Editing a minibinder against an RNA-binding S4 domain protein

The surface that this binder comes to cover lies on the RNA-binding S4 domain-containing protein from Actinomycetes. It is formed by helices and loops, and it mixes charged and small polar side chains with a few nonpolar ones. The binder is a 65-residue miniprotein with four helices.

Target sequence: MAVEEPSSVRVDSWVWAVRLFKSRSQATAACRAGHVRVNDERAKPSTPVKVGDRVVVRGGERERIVVVRRLLVKRVGAVVAAEALTDHSPPPPPVEVRAAVPQRERGAGRPTKRERRQLERLRGH

Starting binder sequence: QSFMEQYVDSMMQDEEGMEAWKKNGKSKDFLFERVWRNGQKDDGYKEKDRAEFMRLFNKYYRLLQ

The two are predicted to dock like this:
Amino acid sequence: MAVEEPSSVRVDSWVWAVRLFKSRSQATAACRAGHVRVNDERAKPSTPVKVGDRVVVRGGERERIVVVRRLLVKRVGAVVAAEALTDHSPPPPPVEVRAAVPQRERGAGRPTKRERRQLERLRGH
Amino acid sequence: QSFMEQYVDSMMQDEEGMEAWKKNGKSKDFLFERVWRNGQKDDGYKEKDRAEFMRLFNKYYRLLQ
Repeated sequence: MAVEEPSSVRVDSWVWAVRLFKSRSQATAACRAGHVRVNDERAKPSTPVKVGDRVVVRGGERERIVVVRRLLVKRVGAVVAAEALTDHSPPPPPVEVRAAVPQRERGAGRPTKRERRQLERLRGH
Repeated sequence: QSFMEQYVDSMMQDEEGMEAWKKNGKSKDFLFERVWRNGQKDDGYKEKDRAEFMRLFNKYYRLLQ
């Protein structure tokens, strides 16, 4: 059985180490903004995490819900990061549902957005 | 590895901080003050903590050489 090394890790370091945030500063800012919870409690940047803790991250494009499997003190590659957690995150909404939102211009578009086929009715209505 | 050391170690890997460091002539003092001020804001480090923080910063700064 793998031994936990170290005995505990700051949550802001851990969520960055497993690539839930792209930068170290963003991870700390998210904790301070109240976007990170550990075992259902709002986390401070220095809140310790241990194996088995449930970490929830909100405020991004999708909610992330993970359980800690390994404690890491340095940022790792995607394969190792996936091994360090169990992912229970809800899937993103289906593309069809998002494309049906009538709040953007359809056919007006530039190729910069996939929603180019929707929202044309906003201008014509 | 103490929580202060974890903070310093990881902040020395922050891409935004490393880019700012390079744009400022790779000034050691510039990088230290940036990391220190972030630590004061993030974790509430006080002047009594500065000596140990600096010791840890120097440890990881040597690895950038």

All structures here are predicted, and every verdict on binding is computed from them rather than measured. Each mutant is made from the working design, meaning the best so far, and compared with it. Edits always refer to binder residues.

Mutant 1. Q6T+S10E+D42Q is predicted to bind worse than the starting design. Helix 1 trades an amide for a shorter, branched side chain and gains an acid, while helix 3 loses one. Neither sequence has a reliable placement on the target, so contacts cannot explain the difference.

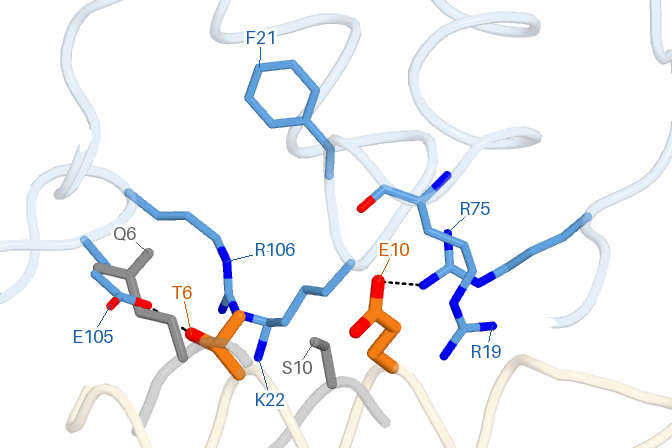
S10E and Q6T near target R19, K22 and R75, with the old binder overlaid on the new pose, old side chains in gray, new ones in orange and target residues in blue. In every panel, a dashed line is a polar contact in that particular model; the discussion ignores those that don't recur across predictions.

Mutant 2. With Q1W+D9W+D43W, the modelled interface deteriorates. Bulky tryptophans replace the first residue and acids in helices 1 and 3. Tryptophan can bury a large area when it finds a matching hollow, but here the binder's position remains uncertain.

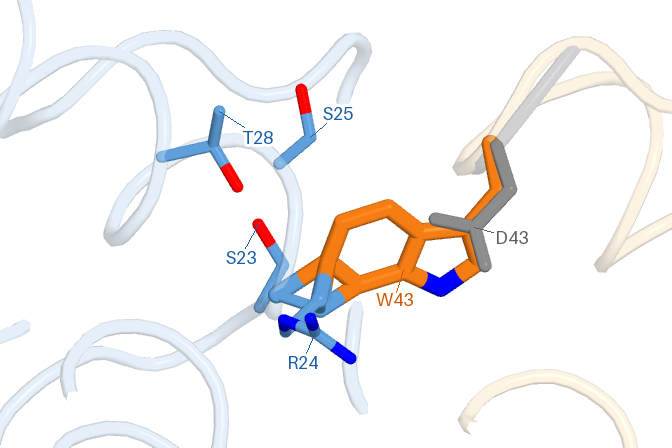
D43W with target S23, R24, S25 and T28, the old binder overlaid on the new pose.

Mutant 3. F3L+Q6M+D14K is also predicted to bind worse. Helix 1 gives up an aromatic ring and a hydrogen-bonding amide, and the charge at position 14 in the following loop is reversed. There are no dependable contacts to show which change matters.

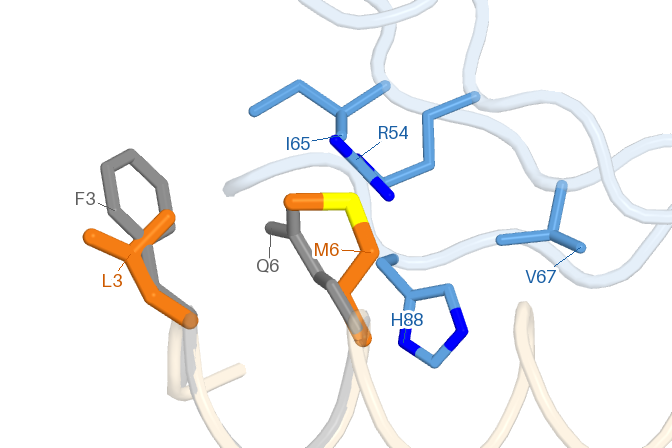
Q6M and F3L in an overlay with target R54, I65, V67 and H88.

Mutant 4. Under D9N+D14L+K41R, the modelled interface deteriorates. Acids disappear from helix 1 and the loop after it, while position 41 in helix 3 stays positive. The binder becomes less negative without finding a definite site.

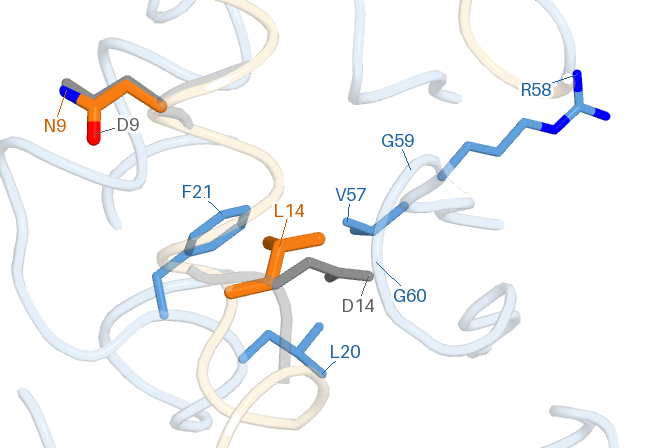
Overlay of D14L and D9N beside target L20, F21, V57 and R58.

Mutant 5. The combination Y7Q+S10W+D42Q is predicted to bind worse. In effect it moves an aromatic side chain one turn along helix 1 and neutralizes an acid in helix 3. The docking is too uncertain to supply a reason.

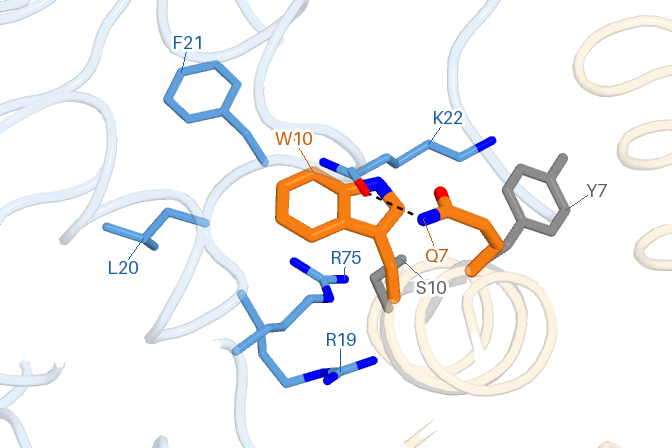
S10W and Y7Q in an overlay with target R19, F21, K22 and R75.

Mutant 6. Y7Q+Q13D+D42G makes the modelled interface deteriorate, again with no settled pose. Helix 1 loses a ring and gains an acid, and helix 3 receives a glycine. Glycine generally destabilizes helices, although its effect is not isolated here.

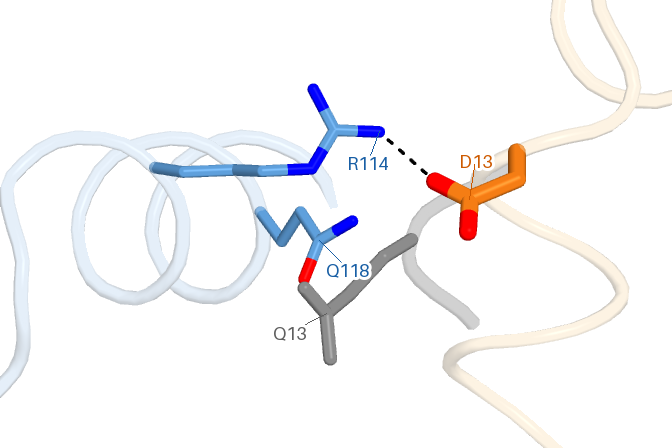
Overlay of Q13D beside target R114 and Q118.

Mutant 7. Carrying S10Q+Q13E+D42E, the binder is predicted to bind worse. These are mild changes: a longer polar side chain and an added charge in helix 1, and a longer acid in helix 3. No trustworthy contacts emerge to account for the result.

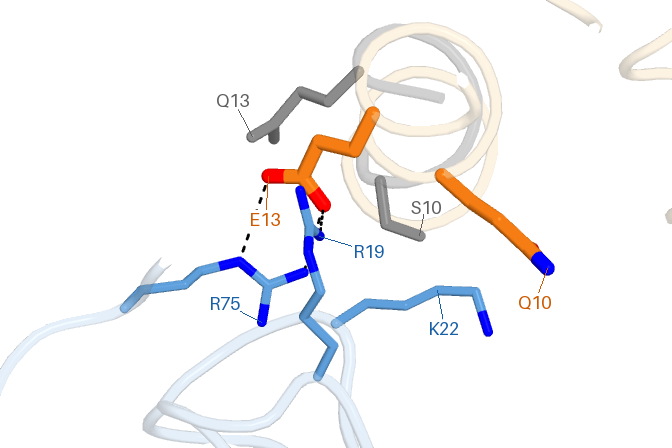
Q13E and S10Q in an overlay with target R19, K22 and R75.

Mutant 8. With S10Q+K41E, the modelled interface deteriorates. The same helix 1 glutamine now accompanies a charge reversal in helix 3, and the placement stays unresolved. S10Q is shared with the previous mutant, but neither tests it alone.

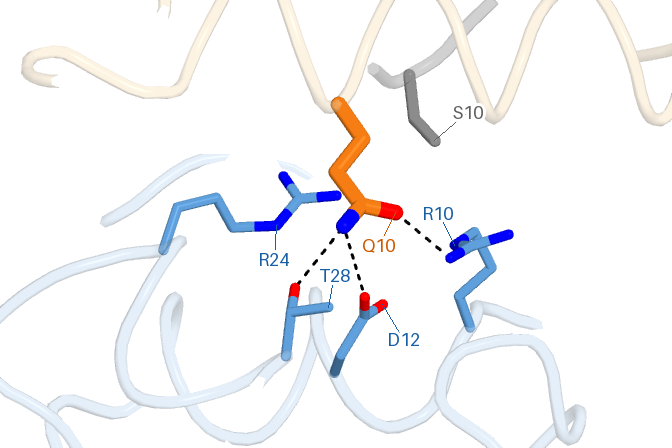
Overlay of S10Q beside target R10, D12, R24 and T28.

Mutant 9. D9E+D14Y is predicted to bind worse. An acid in helix 1 grows by a methylene group, and the loop aspartate becomes aromatic. Without a credible pose, the cause remains open.

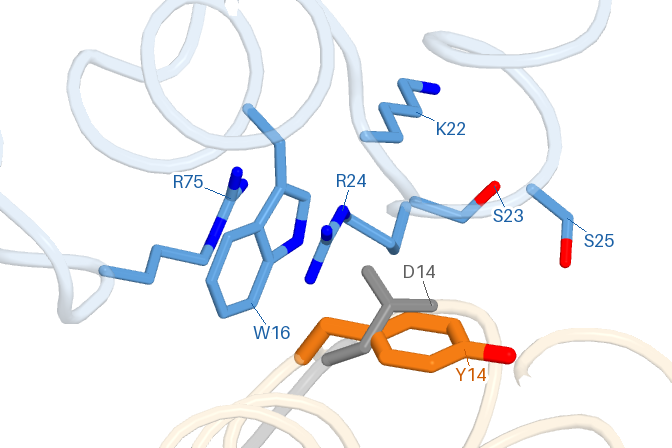
D14Y in an overlay with target W16, K22, R24 and R75.

Mutant 10. After Y7W+M11T+D43E, the modelled interface deteriorates. Helix 1 takes a larger ring and swaps flexible methionine for threonine, which suits helices less well, while an acid in helix 3 lengthens. The binder still has no firm position.

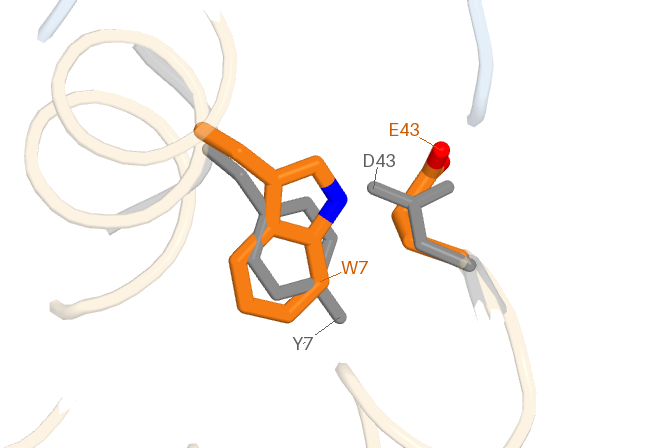
Overlay of D43E and Y7W, with no target residue near enough to draw.

Mutant 11. Y7F+D14E+E16Q is predicted to bind worse. These conservative edits remove a hydroxyl from helix 1, extend the loop acid and neutralize a charge in helix 2. The contacts are again too doubtful to interpret.

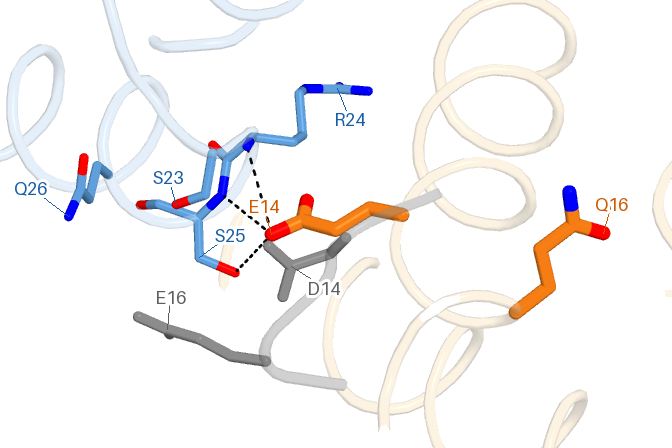
D14E and E16Q with target S23, R24, S25 and Q26.

Mutant 12. For D9E+D42E, the modelled interface deteriorates. The acids in helices 1 and 3 keep their charge and gain length, so net charge alone evidently does not decide the outcome. No clear pose appears, and the starting sequence is still the working design.

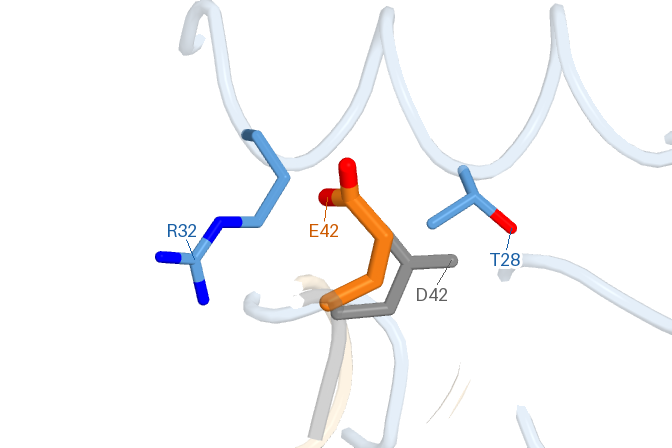
D42E with target T28 and R32.

Mutant 13. M12L+W21Y+N58D is predicted to bind better and becomes the working design. Contacts can now be read: binder Y7 rests against target R10, binder Q13 lies against target W16, and binder D14 hydrogen-bonds to target S25. Yet none of the edited residues, in helices 1, 2 and 4 respectively, touches the target consistently. They may act through the binder's own packing or charge, but the contacts do not explain the gain, and no single edit can claim it.

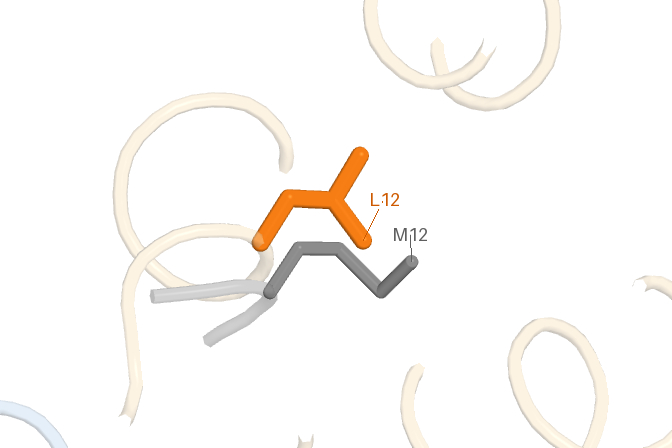
M12L, with no target residue near enough to draw.

Mutant 14. With Y7D+F30W+K48S, the modelled interface improves greatly, and all three edits are carried forward. In helix 1, the new D7 still lies against target R10, as the tyrosine does, and adds salt bridges to target R10 and R24. Pairing a carboxylate with these arginines plausibly outweighs its closeness to the like charge of target D12. Positions 30 and 48, in helices 3 and 4, make no lasting target contact before or after, though they may contribute indirectly. Elsewhere, binder D14 replaces binder Q13 against target W16 and gives up its hydrogen bonds to target S25. Binder S10 and Y21 gain hydrogen bonds to target S13 and S25, respectively.

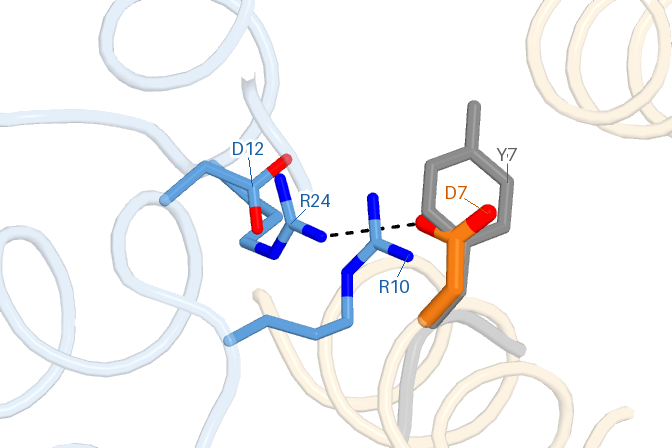
Y7D with target R10, D12 and R24.

Mutant 15. G17A+V35I is predicted to bind better, and both edits join the working design. Neither position, in helices 2 and 3, engages the target steadily in either form. The hydrogen bonds from binder S10 to target S13 and from binder Y21 to target S25 actually disappear, so the contacts do not account for the gain. Alanine favors helices more than glycine does, and isoleucine offers more nonpolar bulk than valine, so a firmer binder fold is one possible reason.

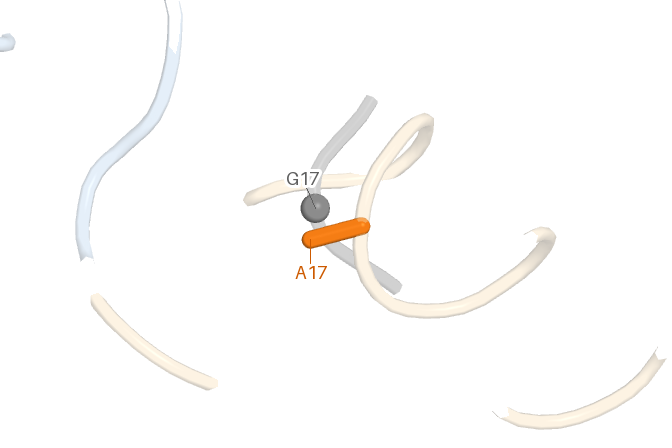
G17A, with no target residue close enough to show.

Mutant 16. Q6V+D43Q is predicted to bind far worse, and the working design stands. Before the edits, Q6 in helix 1 hydrogen-bonds to the backbone of target S8 and R10 and nestles against target V9 and R10. D43 in helix 3 forms a salt bridge with target R10 and a hydrogen bond with target S46. A valine side chain cannot make hydrogen bonds, and glutamine lacks the charge for a salt bridge. The mutant has no reliable pose, perhaps because both edits loosen the hold on the same arginine.

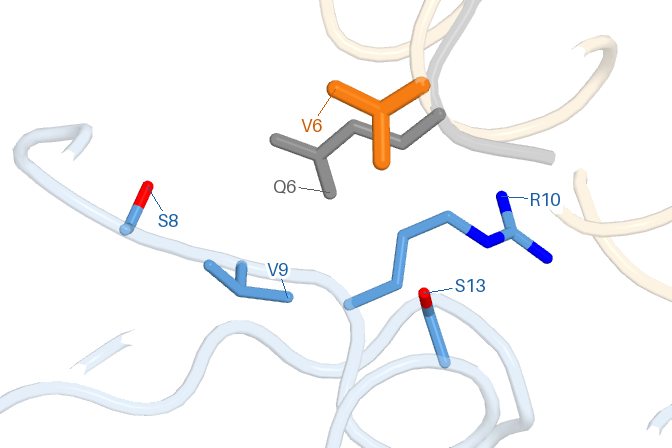
Q6V with target S8, V9, R10 and S13, the mutant overlaid on the earlier design's pose.

Mutant 17. With D7W+D9L+D43Y, the modelled interface deteriorates sharply, and the edits are discarded. In the working design, binder D7 pairs with target R10 and R24, binder D9 with target K74, and binder D43 with target R10. Larger, uncharged side chains at these sites in helices 1 and 3 leave the binder without a definite placement. Lost charge pairing is a likely cause and crowding may add to it, but the three effects cannot be separated.

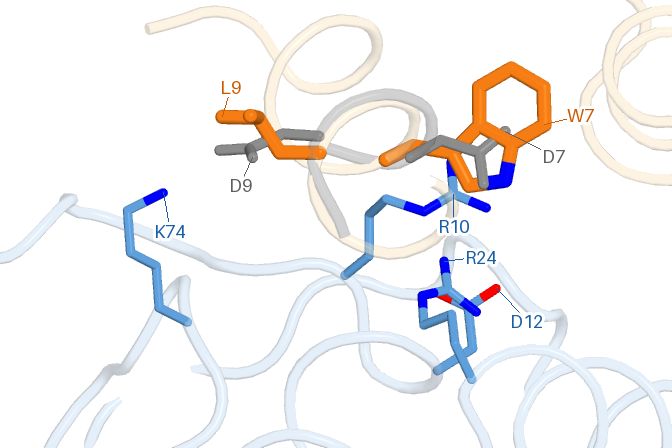
D7W and D9L with target R10, D12, R24 and K74, the mutant overlaid on the earlier design's pose.

The best design overall is mutant 15, which carries Y7D+M12L+G17A+W21Y+F30W+V35I+K48S+N58D. It is predicted to bind far better than the start, and its interface is modelled with confidence.

Final binder sequence: QSFMEQDVDSMLQDEEAMEAYKKNGKSKDWLFERIWRNGQKDDGYKESDRAEFMRLFDKYYRLLQ

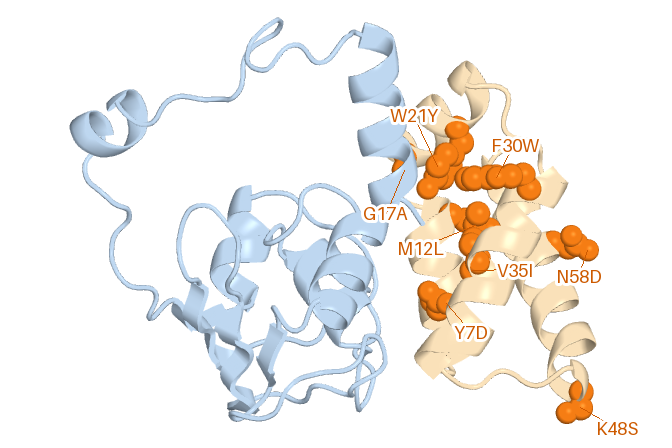
The whole final complex, with the target in pale blue, the binder in pale orange and side chains that differ from the start as orange spheres.

Against this target, the predictions favor acids placed to meet its basic side chains. Binder D7 and D43 converge on target R10, with D7 also reaching target R24, while binder D9 pairs with target K74 and binder D42 with target R32. Binder N38 adds a hydrogen bond to that last arginine. Binder K41 places a like charge near it, although no mutant shows a benefit from changing this lysine.

Helix 1 and the following loop supply most of the remaining modelled fit. The aromatic ring of binder F3 covers target S8, V9, R10, S46 and P48, and the amide of binder Q6 bonds to the target backbone. Binder S10, a small polar residue, and binder D14 both lie against target W16 and hydrogen-bond to target R24, which the nonpolar binder M11 also flanks.

The predictions favor keeping these side chains, together with the accepted edits away from the interface, which may support the fold. They disfavor trading the binder's acids at 7, 9 and 43 together for bulky uncharged groups, or giving up the amide at 6 along with the charge at 43.